The target is a bacterial DUF433 domain-containing protein. Its site combines a helical surface, where aromatic side chains lie among acidic ones, with loops that offer backbone groups and an arginine.

Target sequence: MDHWIDCEAVERHPEVVSGAWVFRGTRVPVAALFESLRDDASIHDFLEWFPGIERWQIDAVLEYGASISGGTPVR

The starting minibinder, 85 residues long: MSVEEYAERLKERIEFYRERAGLTDELVEEIFEIIENGDDSDKKEKKLIESLSKYMSPSKARRVGYATFAIADLLKKEREAEAAQ

Folding the sequences together gives this model.
């Protein structure tokens, strides 16, 4: 099941990162955001590492994740 | 952008990651060698992440790998867009 199909900030292509969900217009896996946050990186740090990504895309991914998880995540 | 400008910007970004991830000079050289070899980007990225995982946590290795190939791809697209104008 493609959990990210309705998220406008992301896309996937078979030839990019083996078809993983990536931020639209980049080859950065959505997982990279979650791994970075898990490792205590700030969103600012993430954006410095991945300059092709815009803040609205991160916000969209987080909001989408919250919506499909059935609640508002505690940060 | 010119080939020289692309190479310079890529080097600047890799130096940024070097500082943040504590990469040795040898690892930076390996990154450039992997980028320059003729495999597709997915294979190169996996090879780099595997190599980096010997020296850092798996999650940090993935972050460095993803960032390296993401910036290489971004700069390549900028070059192609300029050439098409």
């Amino acid at each position: 099941m493609d959990h990210w199909i309705d998220c406008e900030a992301v896309e996937r292509h078979p030839e990019v990162v083996s078809g993983a969900w990536v931020f639209r217009g980049t080859r950065v896996p959505v997982a990279a955001l979650f791994e970075s946050l898990r490792d205590d990186a700030s969103i600012h740090d993430f954006l410095e590492w991945f300059p092709g990504i815009e803040r609205w895309q991160i916000d969209a991914v987080l909001e989408y994740g919250a919506s499909i998880s059935g609640g508002t995540p505690v940060r | 952008m010119s080939v020289e400008e692309y190479a310079e910007r890529l080097k600047e970004r890799i130096e940024f990651y070097r500082e943040r991830a504590g990469l040795t000079d040898e690892l930076v050289e390996e990154i450039f060698e992997i980028i320059e070899n003729g495999d597709d980007s997915d294979k190169k990225e996996k090879k780099l992440i595997e190599s980096l995982s010997k020296y850092m946590s798996p999650s940090k290795a993935r972050r460095v790998g993803y960032a390296t190939f993401a910036i290489a791809d971004l700069l390549k697209k900028e070059r192609e867009a300029e050439a098409a104008q």

Binder helix 1 meets target E48, W49 and P51, while helix 3 meets target V17, S18 and R27. Helix 4 covers target W49 and F50 and reaches E35 and D39. All structures and binding effects described here are computed, not measured in a laboratory. Each design mutates the current lead, initially the starting sequence.

## Design 1

Q: Which direction does predicted binding move with R63T, A70D and L74Y?

A: Downward. On helix 4, threonine keeps R63's contacts with target W49 and F50 but loses S36 and the salt bridge to D39, a plausible cost. Binder D70 gains a hydrogen bond to the target's R27 backbone, while Y74 finds no lasting partner.

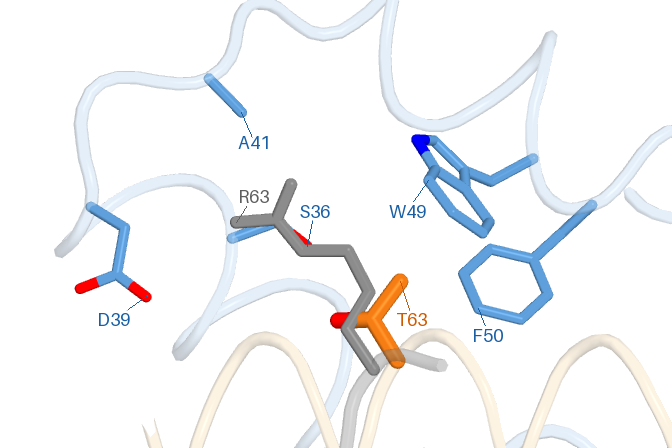
R63T beside target S36, D39, W49 and F50, with the old side chain gray, the new one orange and target residues blue. Only one of the repeated predictions is pictured each time, with dashes for its possible hydrogen bonds; a bond that most other predictions lack is treated as absent in the text.

## Design 2

Q: For R13E, R20K and R62Y, what is the direction of any predicted change in binding?

A: Steeply downward. Binder position 13 loses its hydrogen bonds to the target backbone at E48 and W49, K20 leaves target W49, and uncharged Y62 cannot keep the salt bridge to target E35. The binder shifts, and its F16 and Y17 lose their contacts too.

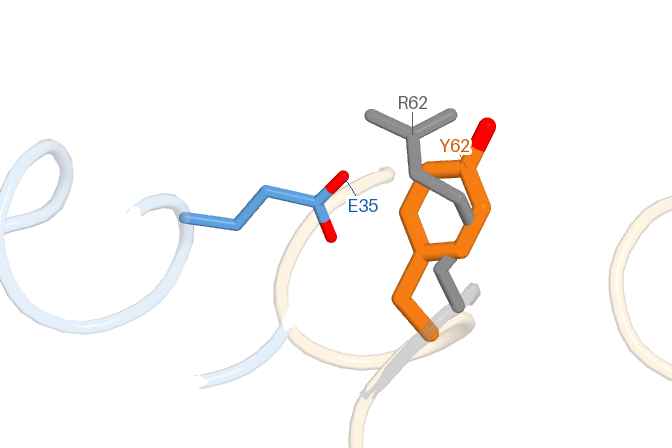
R62Y beside target E35.

## Design 3

Q: Would a variant with R20I, R63T and L74T be expected to lose grip?

A: Yes, considerably. Binder I20 still rests on target W49, but T63 again lacks the bridge to target D39, and T74 gives up a faint touch on target P51 and G52. These contacts do not explain why the drop exceeds design 1's.

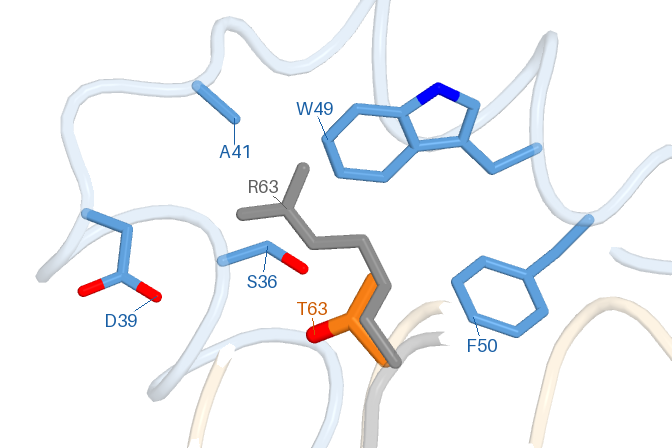
R63T with target S36, D39, W49 and F50.

## Design 4

Q: Which way does modelled binding move with E45D, F69V and R79L?

A: It stays about flat, and the mutations are not kept. On helix 3, the shorter D45 loses the salt bridge to target R27, suggesting that this pairing is dispensable. Neither V69 nor L79 on helix 4 holds a contact with the target.

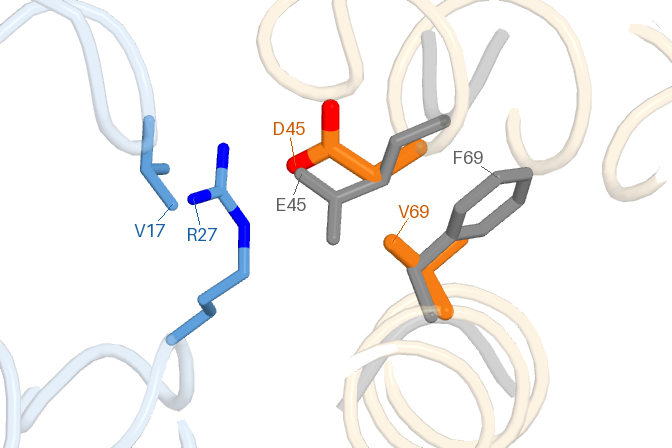
E45D and F69V with target V17 and R27.

## Design 5

Q: For D40T, S41N and F69V, in which direction, if any, does predicted binding change?

A: Upward, and this becomes the current lead. Binder N41 and V69 both settle against target R27, which their predecessors only grazed, while loop residue T40 stays off the interface. Better packing around that arginine may outweigh a lost hydrogen bond from binder K46 to target S18. No mutation can be singled out, and F69V brought no evident gain in design 4.

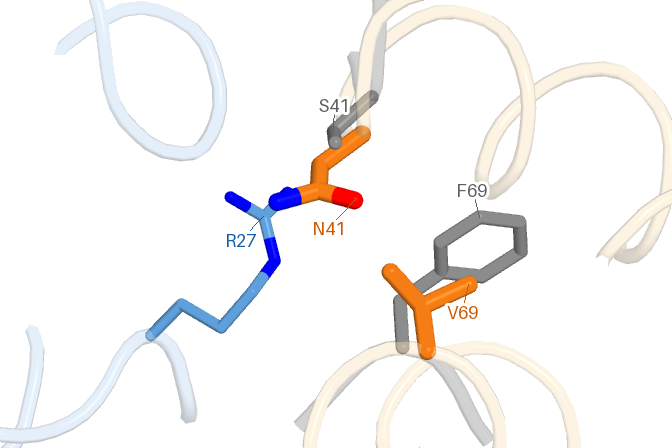
F69V and S41N beside target R27.

## Design 6

Q: Would E45F, R63I and A67M loosen the modelled grip?

A: Yes, it loosens. Hydrophobic F45 and I63 cannot form the salt bridges to target R27 and D39, although I63 stays in contact. The bulkier M67 still lies against target W49 and F50, and may contribute to a shift that costs helix 1 contacts with target E48 and P51.

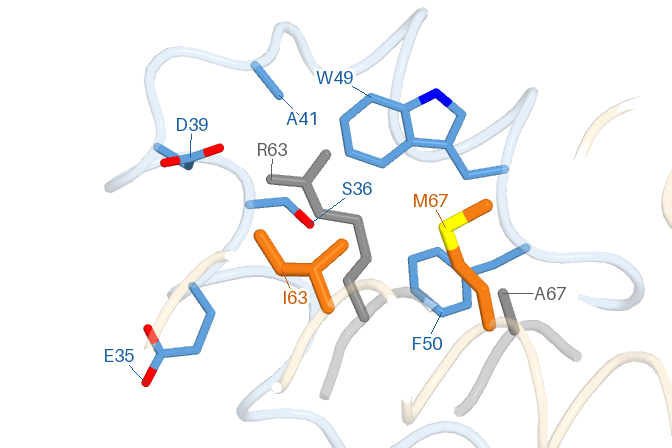
R63I and A67M with target E35, S36, D39, W49 and F50.

## Design 7

Q: Where does predicted binding go with F16K, D42I and L74T?

A: Far downward, with no reliable placement of the binder. In the current lead, F16 lies against target E48 and W49, while D42 hydrogen bonds to the target's V17 and S18 backbone and pairs with R27. An isoleucine side chain can make none of those polar links, which may be part of the cause.

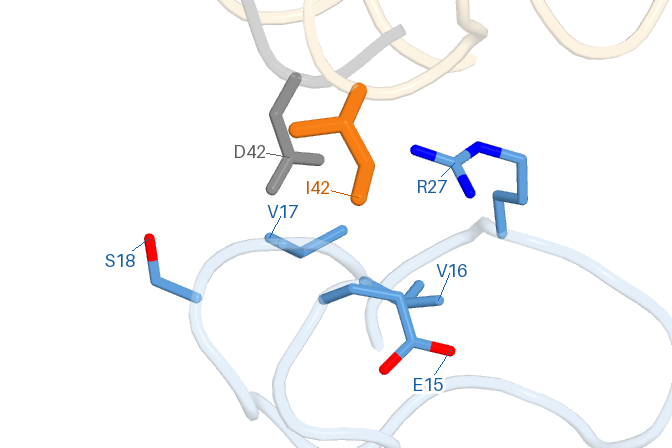
D42I with target V17, S18 and R27.

## Design 8

Q: For A21Q, Y66L and A67E, which way is binding expected to change?

A: Sharply downward, and the complex becomes uncertain. In the current lead, Y66 spans target P29, A32 and F50, A67 fits against W49 and F50, and A21 only brushes W49. Shrinking the tyrosine while pushing a charge against aromatic rings probably spoils this hydrophobic patch.

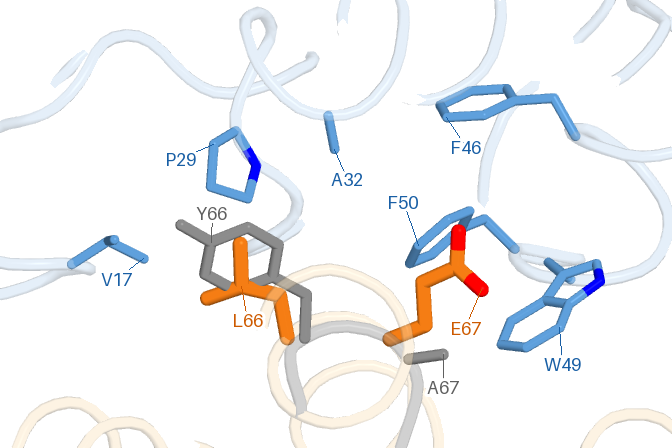
A67E and Y66L laid onto the current lead's pose, with target P29, A32, W49 and F50.

## Design 9

Q: If R20S, K60T and R62Y were made, would the predicted grip weaken?

A: Yes, greatly, and no dependable binding arrangement emerges. The current lead's K60 has no regular partner, so likelier causes are shortening R20, which leans on target W49, and removing the charge that pairs R62 with target E35.

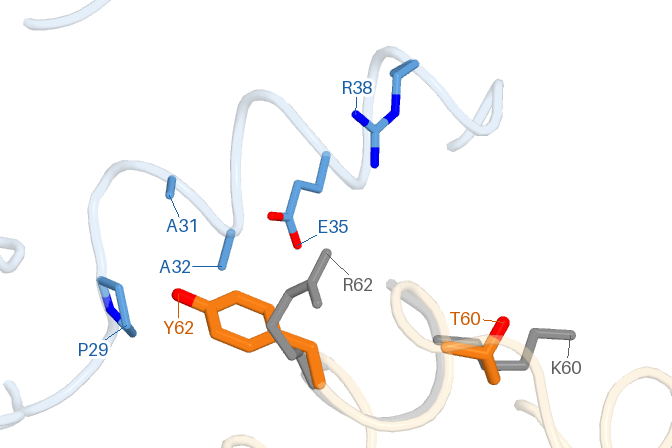
R62Y and K60T with target A32, E35 and R38.

## Design 10

Q: Which direction does computed binding take with E45D, R63M and A70L?

A: Downward. Binder D45 keeps the bridge to target R27, and L70 adds packing against target T26, V28, F50 and P51. However, M63 loses arginine's hydrogen bond to target S36 and bridge to D39, and helix 1's contacts rearrange. Extra hydrophobic contact apparently does not compensate.

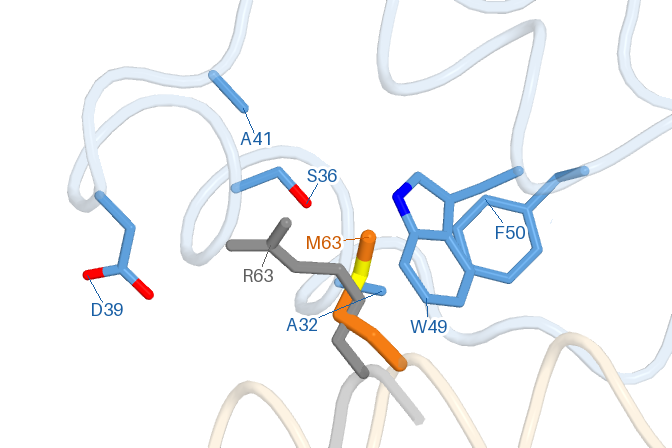
R63M with target S36, D39, W49 and F50.

## Design 11

Q: For F16Y, N41M and R63G, what is the direction of any modelled change in binding?

A: Steeply downward, leaving the binder's position in doubt. Glycine removes the side chain linking target S36, D39, W49 and F50, and may destabilize helix 4. The mutations facing target E48 and R27, at binder positions 16 and 41, could also contribute.

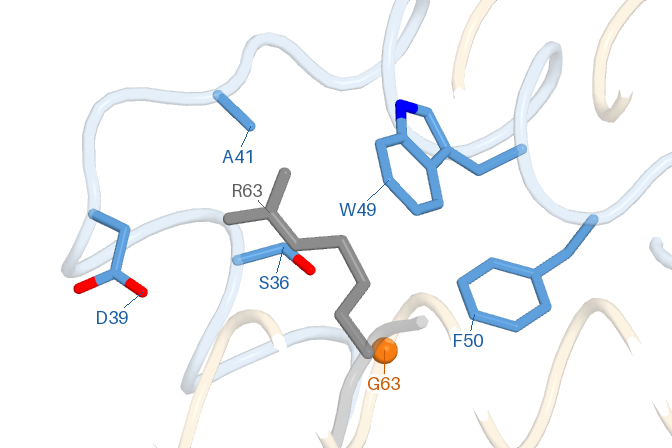
R63G overlaid on the current lead's pose, with target S36, D39, W49 and F50.

## Design 12

Q: Would a variant with R20K, K60L and I71V be expected to lose grip?

A: No, its predicted grip tightens, and it becomes the current lead. Binder K20 keeps contact with target W49, L60 now brushes that residue, and V71 eases away from target P51. Binder R13 gains a hydrogen bond to the W49 backbone. A better fit around the tryptophan is plausible, though the contact changes are small and R20K also appeared in design 2.

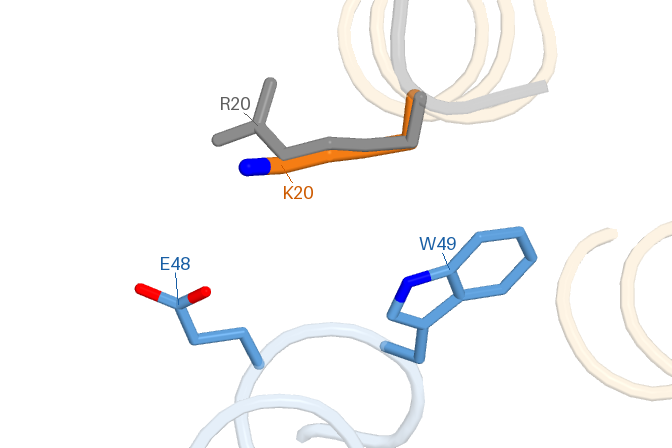
R20K beside target E48 and W49.

## Design 13

Q: Which way does predicted binding move with A7P, E45D and D73S?

A: Hardly anywhere, so the current lead stays. Binder P7 is off the interface, D45 preserves the bridge to target R27, and the smaller S73 only skims that arginine. Binder Y66 loses contact with target A32 and F50 at no apparent net cost.

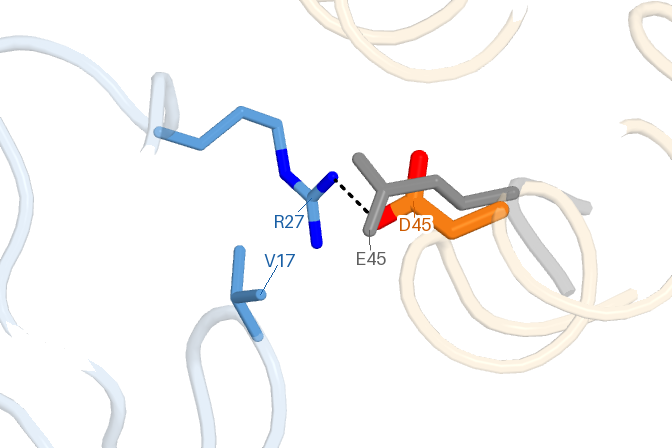
E45D with target V17 and R27.

## Design 14

Q: For D42F, E45L and A67F, how does computed binding change, if at all?

A: It deteriorates badly, and the binder cannot be placed with confidence. Both helix 3 acids that pair with target R27 become hydrophobic, and phenylalanine at binder position 67 may crowd target W49 and F50.

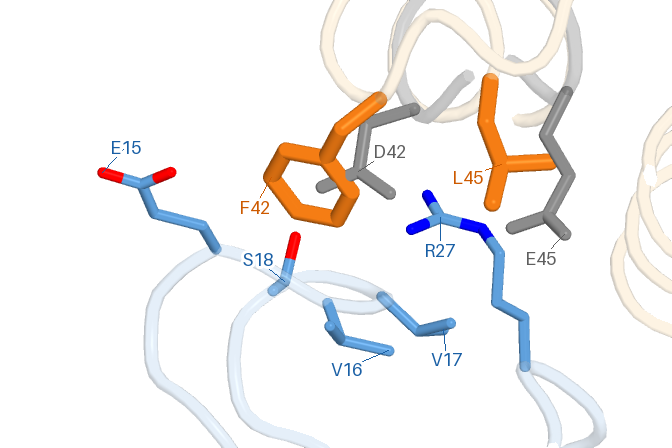
D42F and E45L with target V17, S18 and R27.

## Design 15

Q: Would F16N, Y17F and D73Y weaken the predicted grip?

A: Yes, it weakens. Binder N16 loses the ring's contacts with target E48 and W49. F17 still touches W49 but lacks the hydroxyl to bond with its backbone, and binder R13 loses its hydrogen bonds too. These helix 1 losses seem to outweigh Y73's packing against target T26 and R27.

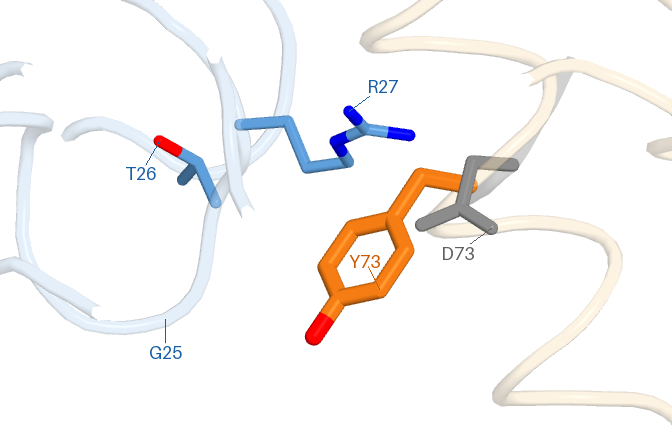
D73Y with target G25, T26 and R27.

## Design 16

Q: Where does modelled binding go with K20I, R63S and Y66M?

A: Far downward, with no trustworthy complex to inspect. Serine is probably too short to replace R63's links to target S36 and D39, and methionine lacks the ring that Y66 sets against target P29, A32 and F50. The share due to K20I, facing target W49, is unclear.

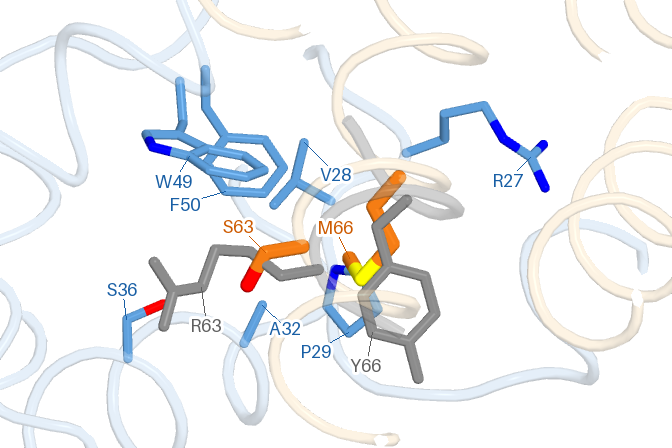
R63S and Y66M laid onto the current lead's pose, with target P29, A32, S36, W49 and F50.

## Design 17

Q: For E45W, R62V and A67M, which way is binding expected to change?

A: Sharply downward, and the docking is uncertain. The mutations remove the charges that pair with target R27 and E35 and enlarge the alanine facing target W49 and F50. Lost salt bridges and crowding may both matter.

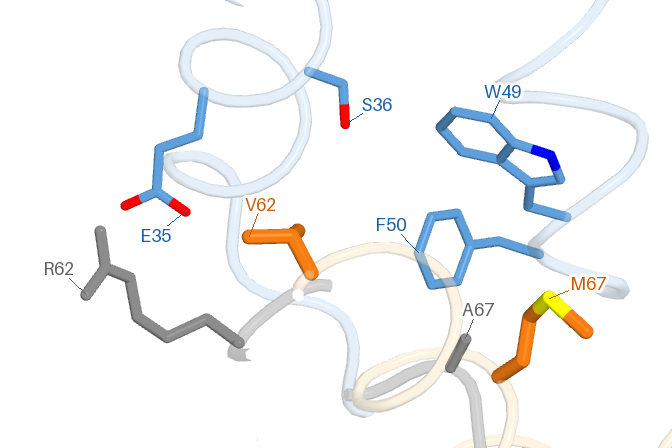
A67M and R62V with target E35, S36, W49 and F50.

## Design 18

Q: If Y17L, D42L and L74G were made, would the modelled grip loosen?

A: Yes, it would. Binder L17 and L42 still touch target W49 and V17, respectively, but lose their backbone hydrogen bonds, and L42 also loses the bridge to target R27. G74 has no stable contact and may make helix 4 more flexible. Packing alone seems a poor substitute for these polar links.

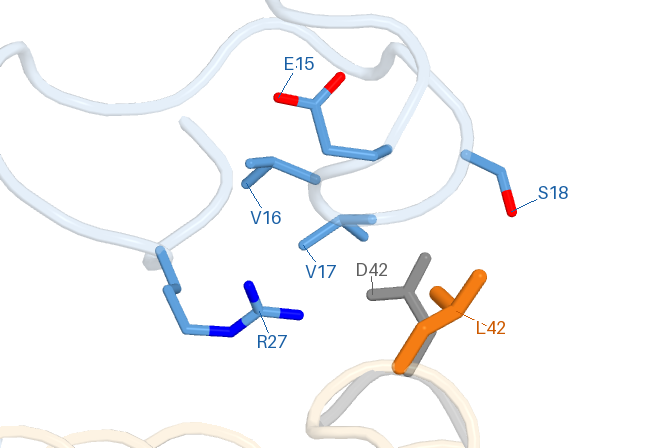
D42L with target V17, S18 and R27.

## What the target wants

The best overall is design 12, which carries D40T, S41N, F69V, R20K, K60L and I71V. Its interface is confidently modelled, and it is predicted to bind better than the start.

Final sequence: MSVEEYAERLKERIEFYREKAGLTDELVEEIFEIIENGDTNDKKEKKLIESLSKYMSPSLARRVGYATVAVADLLKKEREAEAAQ

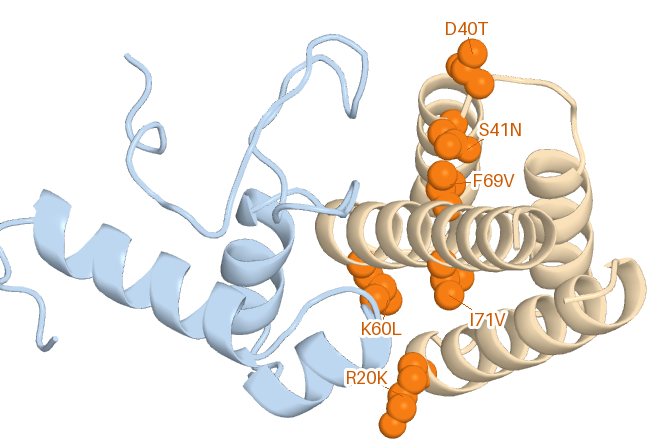
The final complex, with the target pale blue, the binder pale orange and side chains that differ from the start as orange spheres.

Because the mutations come in groups, each position's role is an inference. On binder helix 4, the predictions favor arginines at 62 and 63 to pair with target E35 and D39, an aromatic Y66, and a small A67 against target W49 and F50. On helix 1, they favor R13 and Y17 for bonding to the target backbone, with F16 and K20 packing alongside. On helix 3, they favor an acidic D42 for the target's V17 and S18 backbone and for R27, with binder N41 and V69 also lying against that arginine.

Shortening binder E45 to aspartate appears tolerable. The predictions disfavor removing the charges at binder positions 42, 62 and 63, adding bulk or charge at 67, and trading hydrogen bonds or salt bridges for hydrophobic contact alone.